Designing a minibinder against a YdhG-like domain-containing protein

The target is a YdhG-like domain-containing protein from the Terrabacteria group.

Target sequence: MDKVFDRLRAILDPYLDALVVTVDGPGNFYLNTADVASNGRPRAFGGVQTKKNYVSYHLMPVYENPDLLRDISPKLRARMQGKSCFNFKTVDEDLFAQLADLTGRGYSDFEMQGKLSNG

Starting binder sequence: GEEEEREAALRQLRRIVDQVLRIIRRRRFRGRAVRNSLIFLAYMIYQYREFLPEEDIRGVAEYAIRRMREDPILRPFAKEFEEIYRGFQ

The predicted pose of the binder on its target:
């Protein structure tokens, strides 16, 4: 689990300067934008959480804009739980590369929609 | 222990303040977009009442206000933040 967490967590490295680290602990890392959603609550971006039997990668841009999921591979889609989480028990570099691409597209979508804070 | 958890929560909350102020300072925008970041900041400070005593929460809010007042770029937002934060009380 530690290697799976570390590899998924590394996907978020390019975005740390522009987002707010709200959780940073053992097996638990989370980012918000400096923005509030329409319900008045802090807008989440995503994170990584170690669970008992898997590691969960959370990506809120795909929850807010499901069109981002249109072209993801069937294998990556099979790892989804709910509308914004992707679950993994082992390192899968091909799927993690696809997650990195999806994360970049999610970040760009939030930027275009003015959801990263301040525009 | 409990004191270590309190100090960790306080450090994390101060990190959140610093991160938000850096983002506001760097984005060079006005109006509603800045207001949303001020609301975010006020919400996060208020939410930490679940982990920190009232005096710590008040101290962090005062820290955020002081940081804004001391920075010419951020200073225009200090009064608006104070008003927003008061609305969470």
């Amino acid at each position: 689990m530690d290697k799976v967490f570390d590899r998924l967590r590394a996907i978020l490295d390019p975005y740390l300067d522009a987002l707010v680290v709200t959780v940073d602990g053992p097996g638990n890392f989370y980012l918000n934008t400096a923005d509030v959603a329409s319900n008045g609550r802090p807008r989440a971006f995503g994170g990584v959480q170690t669970k008992k039997n898997y590691v969960s990668y959370h990506l809120m841009p795909v929850y807010e804009n499901p069109d981002l999921l249109r072209d993801i591979s069937p294998k990556l889609r099979a790892r989804m739980q709910g509308k914004s989480c992707f679950n993994f028990k082992t390192v899968d570099e091909d799927l993690f590369a696809q997650l990195a691409d999806l994360t970049g597209r999610g970040y760009s979508d939030f930027e275009m929609q003015g959801k990263l804070s301040n525009g | 222990g409990e004191e270590e958890e309190r100090e960790a929560a306080l450090r994390q909350l101060r990190r959140i303040v610093d991160q938000v102020l850096r983002i506001i300072r760097r984005r060079r925008f006005r109006g509603r977009a800045v207001r949303n970041s001020l609301i975010f900041l006020a919400y996060m400070i208020y939410q930490y009442r679940e982990f920190l005593p009232e005096e710590d929460i008040r101290g962090v809010a005062e820290y955020a206000i002081r940081r804004m007042r001391e920075d010419p770029i951020l200073r225009p937002f200090a009064k608006e933040f104070e008003e927003i934060y008061r609305g969470f009380q």

All structures and binding changes here are computed predictions, not experimental observations.

The first candidate carries R26E, F29D and Y43H, and its predicted affinity is far lower than that of the starting design. Originally, R26 in the binder's first helix forms a salt bridge with target D17, loop residue F29 rests on target S117, and Y43 in the second helix lies against target P42. The variant has no reliable pose, but a glutamate facing that aspartate is a plausible source of repulsion.

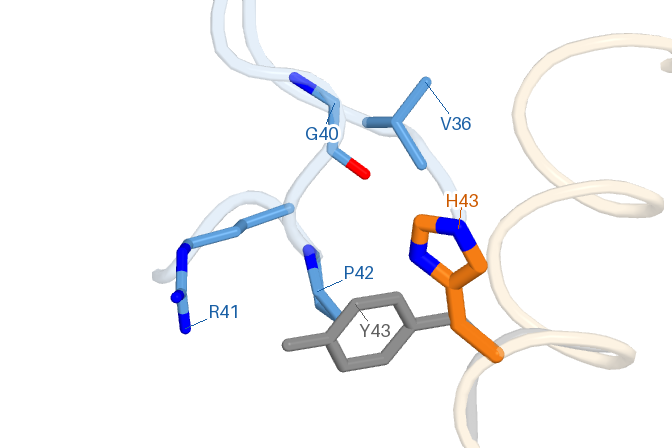
Y43H overlaid on the earlier pose, with the old side chain gray, the new one orange, and target V36, G40, R41 and P42 blue. The close-ups each come from a single predicted structure, whose polar contacts are dashed; the discussion ignores those that don't recur across predictions.

If you make Q12S, R15S, I23P and Y43F in the starting design, predicted binding drops sharply. Along the first helix, Q12 hydrogen-bonds to the backbone of target V21, R15 pairs with target D24, and I23 nestles against target A18, L19 and A34. No convincing complex emerges. Serine may be too short for those polar contacts, and proline probably distorts the helix.

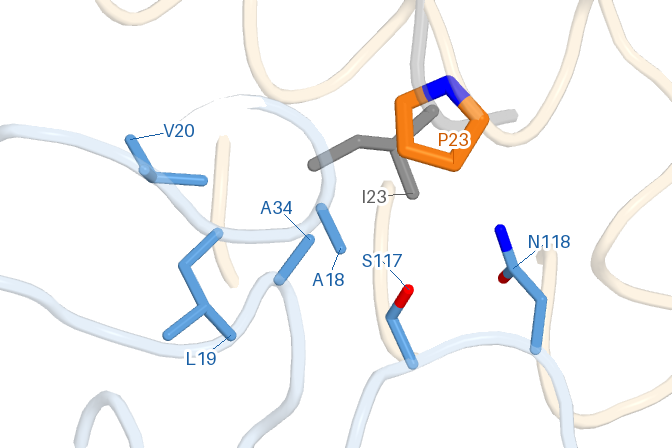
I23P overlaid on the earlier pose, near target A18, L19 and A34.

I'd call the combination of R26K, F40V and F88S a predicted winner over the starting design. In the second helix, V40 keeps the phenylalanine's contacts with target A34, D35 and P42, while binder M44 takes over target V20 and N32, perhaps because valine leaves it room. K26 only grazes target D17, and position 88, in the fourth helix, has no lasting contact either way. This becomes the best design so far.

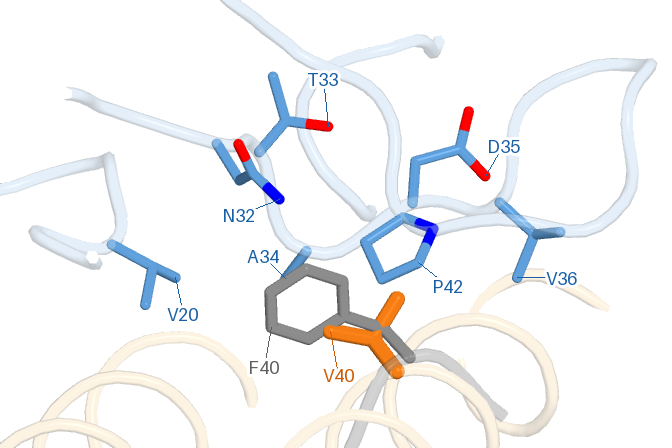
F40V with target V20, N32, A34, D35 and P42.

When I23M, R30Y and N36H are applied to that design, binding is expected to weaken greatly. Loop residue R30 has no stable partner, but N36 in the second helix hydrogen-bonds to target D35 and leans on target V36. Disturbing either this or the I23 packing could explain why the candidate cannot be placed with confidence.

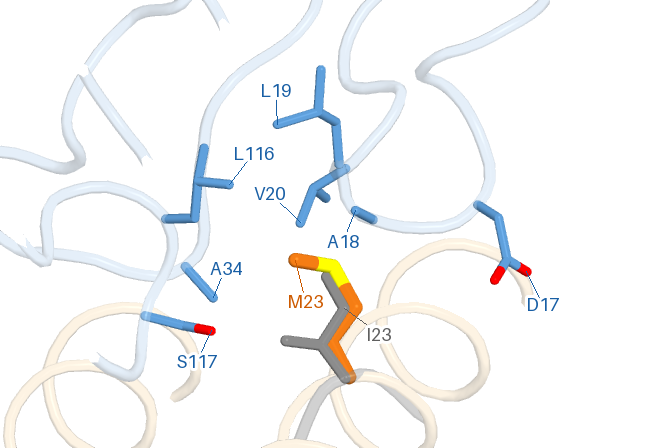
I23M overlaid on the earlier pose, beside target A18, L19 and A34.

If R27H and I39V are introduced, the prediction is that binding will weaken. In the first helix, H27 exchanges the arginine's contact with target N118 for packing and a hydrogen bond with target S117. In the second, V39 still touches target V36, as isoleucine does. These contacts don't readily explain the loss.

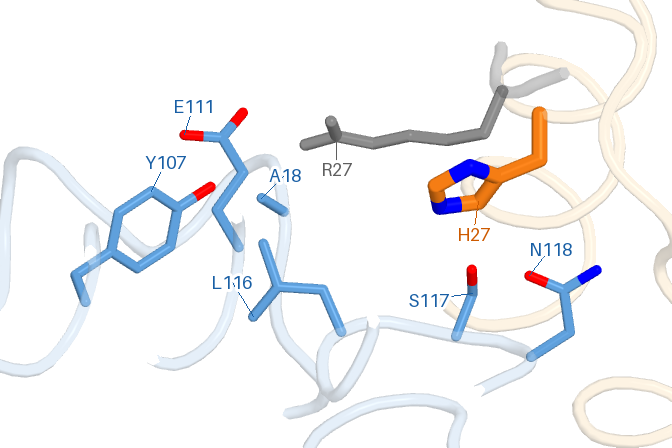
R27H with target L116, S117 and N118.

The candidate with Q12S, Q19I, R28Y and N36W seemingly has far lower computed affinity than the best design so far. Q19, in the first helix, lies over target V20 and V21 and hydrogen-bonds to the latter's backbone, a bond an isoleucine side chain cannot make. Tryptophan may also be too bulky beside target D35 and V36, though without a trustworthy pose both explanations are guesses.

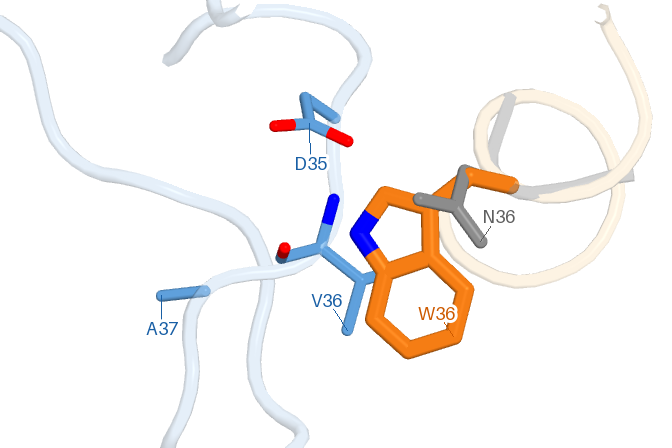
N36W overlaid on the earlier pose, near target D35, V36 and A37.

Make I16W, R27Y and N36H, and modelled binding goes down steeply. I16 in the first helix sits on target V20, and R27 on target N118, and aromatic rings may fit poorly there. This is another N36H candidate without a dependable pose, which casts suspicion on the histidine without isolating it.

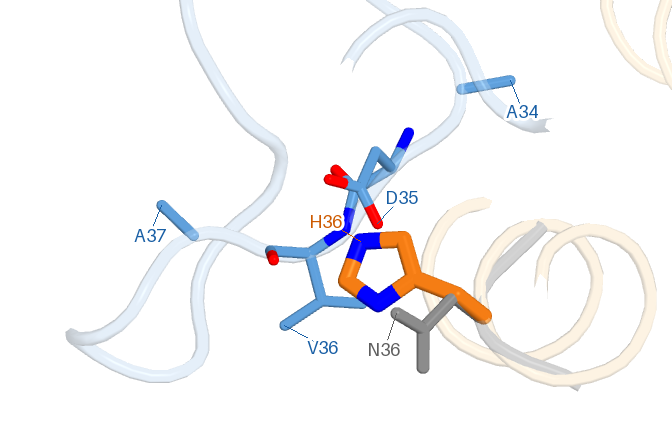
N36H overlaid on the earlier pose, near target A34, D35 and V36.

I'd call I23T with A33S a heavy loser for predicted binding. Both put a hydroxyl on a nonpolar side chain in contact with the target: I23 at target A18, L19 and A34, and A33, in the second helix, at target N118. No clear pose results, possibly because burying an unpaired hydroxyl is costly.

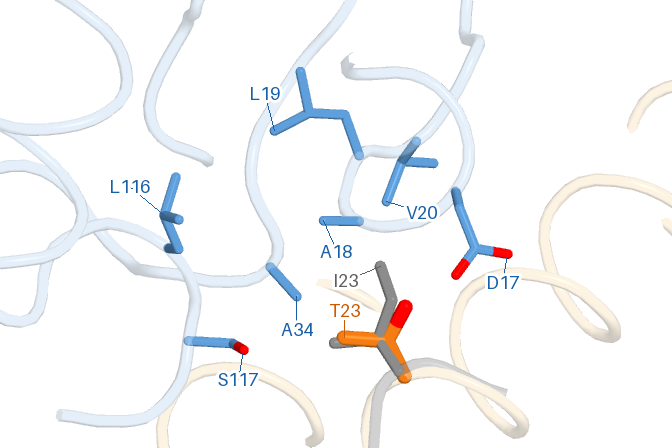
I23T overlaid on the earlier pose, beside target A18, L19 and A34.

With I23V and R30Y applied, computed binding weakens drastically. Valine is just one carbon smaller than isoleucine, so the uncertain pose may mean that the patch around target A18 needs the full side chain. However, R30Y also accompanies I23M, and it could be doing harm in both candidates.

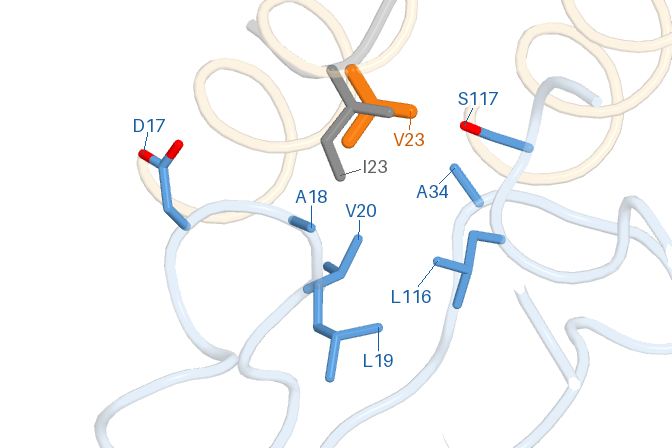
I23V overlaid on the earlier pose, near target A18, L19, V20 and A34.

If R28V, R30H, A33N and V40I are introduced, binding is predicted to become much weaker. Neither loop arginine holds the target steadily, whereas A33 meets target N118 and V40 meets target A34, D35 and P42. Enlarging those two might crowd the interface, but position 40 accommodates phenylalanine in the starting design, and there is no reliable pose to settle the question.

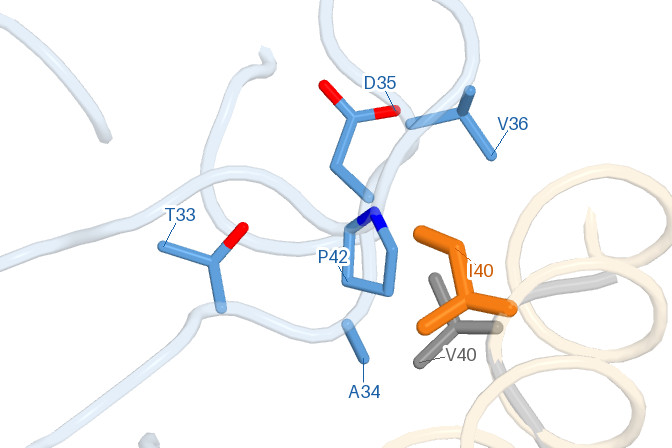
V40I overlaid on the earlier pose, near target A34, D35 and P42.

The I23T, Y43F and M44I candidate appears far lower in predicted affinity. Its placement is uncertain, and all three replacements alter packing residues: besides I23, Y43 lies on target R41 and P42, and M44 in the second helix spans target V20, T22, N32 and P42. The recurring I23T is one suspect, and a branched isoleucine lacking methionine's reach is another.

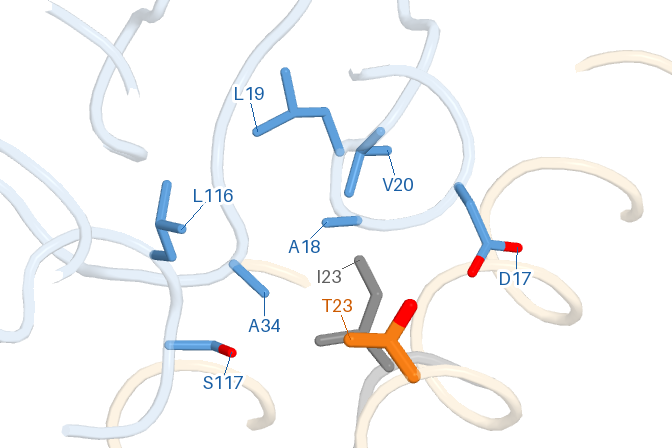
I23T overlaid on the earlier pose, with target D17, A18, L19 and A34.

If you make A33G, N36Q, I39K and M44F, predicted binding goes up. Q36 lacks the asparagine's hydrogen bond to target D35, but keeps target V36 and reaches target G119, while G33 only brushes target S117 and N118. K39 still contacts target V36, presumably through its aliphatic stem. F44 concentrates on target T22 and P42, and aromatic rings often sit well against proline. No single replacement can take the credit, and all four carry forward.

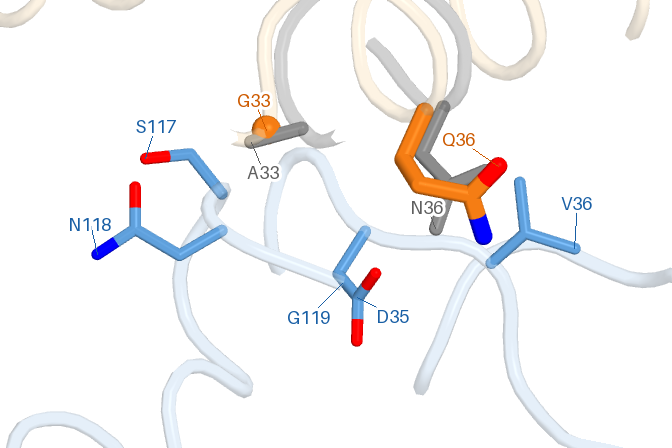
N36Q and A33G with target D35, V36, S117, N118 and G119.

Against this new best design so far, I'd call Q19N, R22H, G33D and S37N a predicted loser by a wide margin. N19 and N37 preserve hydrogen bonds to the backbone of target V21 and A34, respectively, but pack less, and D33 hardly reaches target N118. In the first helix, H22 still hydrogen-bonds to target D17 but loses the arginine's salt bridge. Q36 and K39 also come off target V36, so the damage looks distributed.

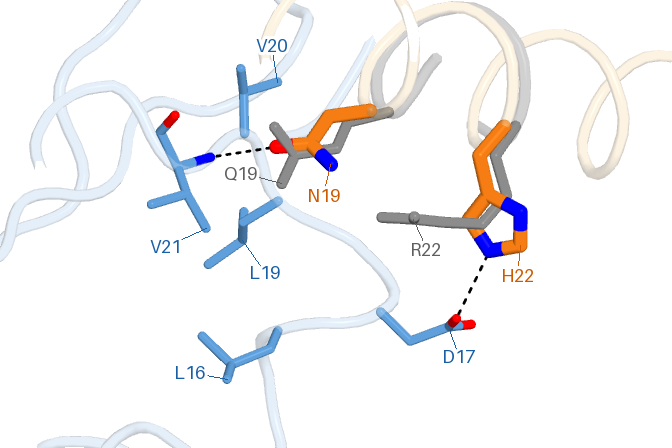
Q19N and R22H with target D17, V20 and V21.

When R22H, I23H, Q36F and S37L are applied, binding is expected to weaken severely. There is no credible pose to inspect. Histidines probably sacrifice both the salt bridge to target D17 and the nonpolar fit at position 23, and leucine may not fit where S37, in the second helix, closely approaches target A34.

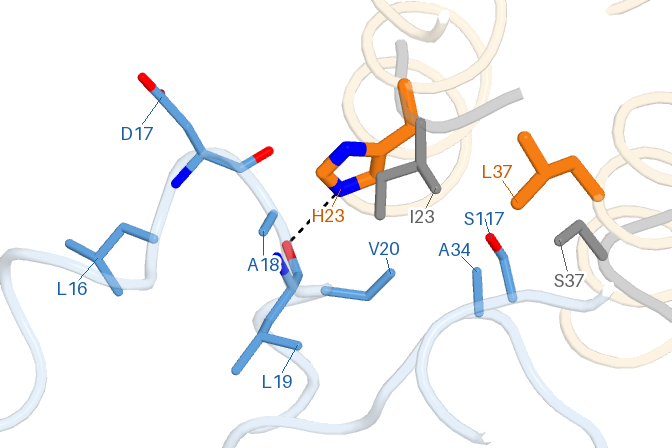
I23H and S37L with target D17, A18, L19 and A34.

Introduce S37A, V40A and F44V, and modelled binding becomes far weaker. All three trim the second helix where it covers target T22, A34, D35 and P42. The binder finds no well-defined position, perhaps because too little side chain remains to fill that surface.

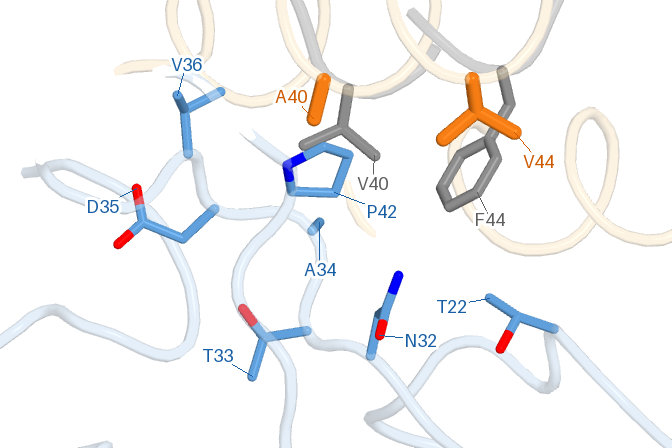
V40A and F44V with target T22, A34, D35 and P42.

Seemingly, the Q12D and F44Y candidate has much lower computed affinity. Q12 only skims target T22 and V23 at this stage, and D12 makes no persistent contact. The pose shifts, with Y44 keeping target P42 but leaving target T22 for V20 and A34. Meanwhile, R15 loses its salt bridge to target D24, K39 leaves target V36, and V40 leaves target P42. Either the new charge or the added hydroxyl could drive the shift.

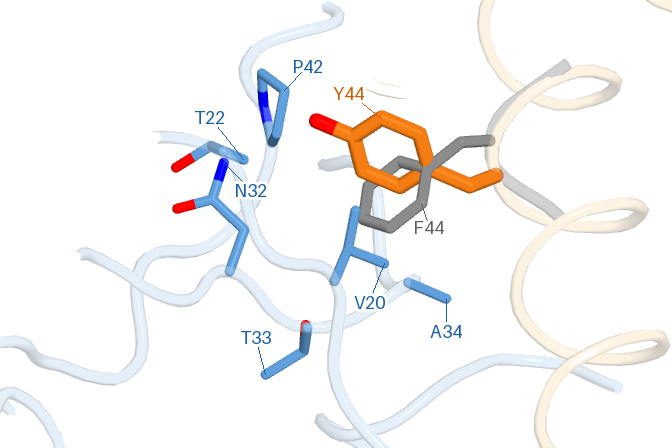
F44Y, with the old binder laid onto the new pose, near target V20, T22, A34 and P42.

If you make R30N and S37A, predicted binding rises. Unlike the arginine, N30 engages the target, hydrogen-bonding to the backbone of its N118. A37 bonds to target A34 backbone to backbone, which needs no serine hydroxyl. Q36 also gains hydrogen bonds to target D35 and the backbone of target V36, and R15 now rests against target D24, suggesting a better-seated binder. Both replacements are kept.

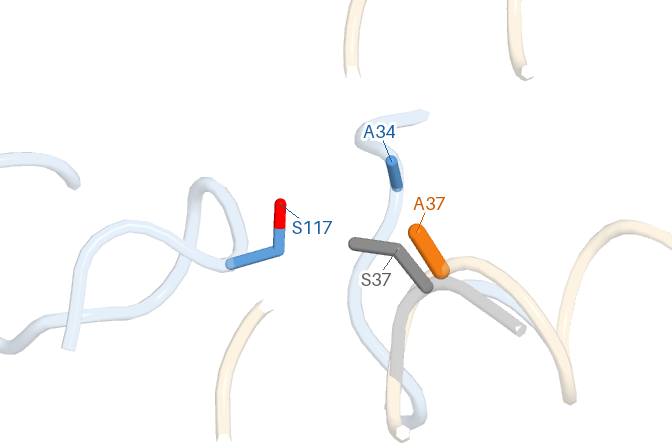
S37A with target A34 and S117.

I'd call I16V, K26S and V40Y a large predicted loss against that design. Y40 actually adds contact with target V20 and N32, including a hydrogen bond to the latter, and R27 picks up target S117. But V16 no longer reaches target T22, and the salt bridges to target D17 from both K26 and R22 disappear. These first-helix losses may outweigh the gains.

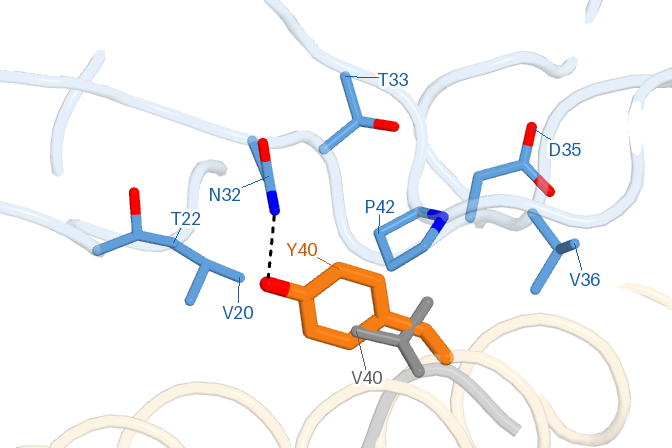
V40Y with target V20, N32, D35 and P42.

The best design overall therefore carries R26K, R30N, A33G, N36Q, S37A, I39K, F40V, M44F and F88S. It is predicted to bind far better than the start, with a confidently modelled interface.

Final binder sequence: GEEEEREAALRQLRRIVDQVLRIIRKRRFNGRGVRQALKVLAYFIYQYREFLPEEDIRGVAEYAIRRMREDPILRPFAKEFEEIYRGSQ

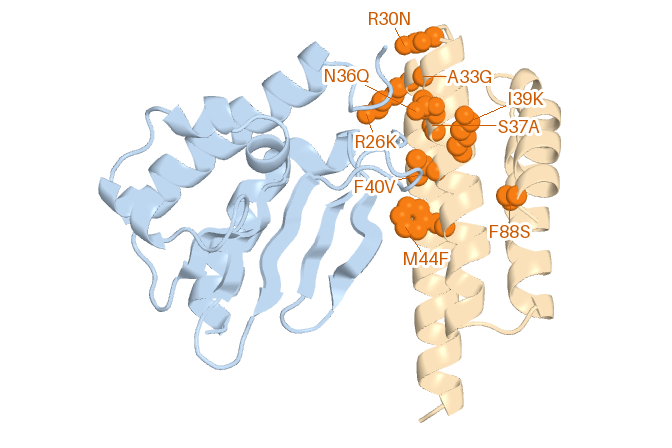
The whole final complex, with the target pale blue, the binder pale orange, and side chains that differ from the start as orange spheres.

The predictions favor a binder that grips this target with two helices. On the first, they favor positive side chains at 15, for target D24, and at 22 and 26, for target D17. Glutamines at 12 and 19 bond to the target backbone around V21, while binder I16 and V20 cover the target's own V20. Isoleucine looks safest at 23, against target A18, L19 and A34: every candidate that replaces it is predicted to bind far worse, although none replaces it alone.

In the loop and second helix, the predictions favor asparagine at 30 for the backbone of target N118, small residues at 33 and 37, glutamine at 36 for target D35 and V36, and an aliphatic stretch at 39. Target P42 is best covered by a compact valine at 40, with tyrosine at 43 and phenylalanine at 44. They disfavor combinations that remove the salt bridges, put acidic residues or a helix-breaking proline on the binding face, place aromatic rings at 36, or shrink 40 and 44 together. Since every candidate combines replacements, each of these preferences remains an inference.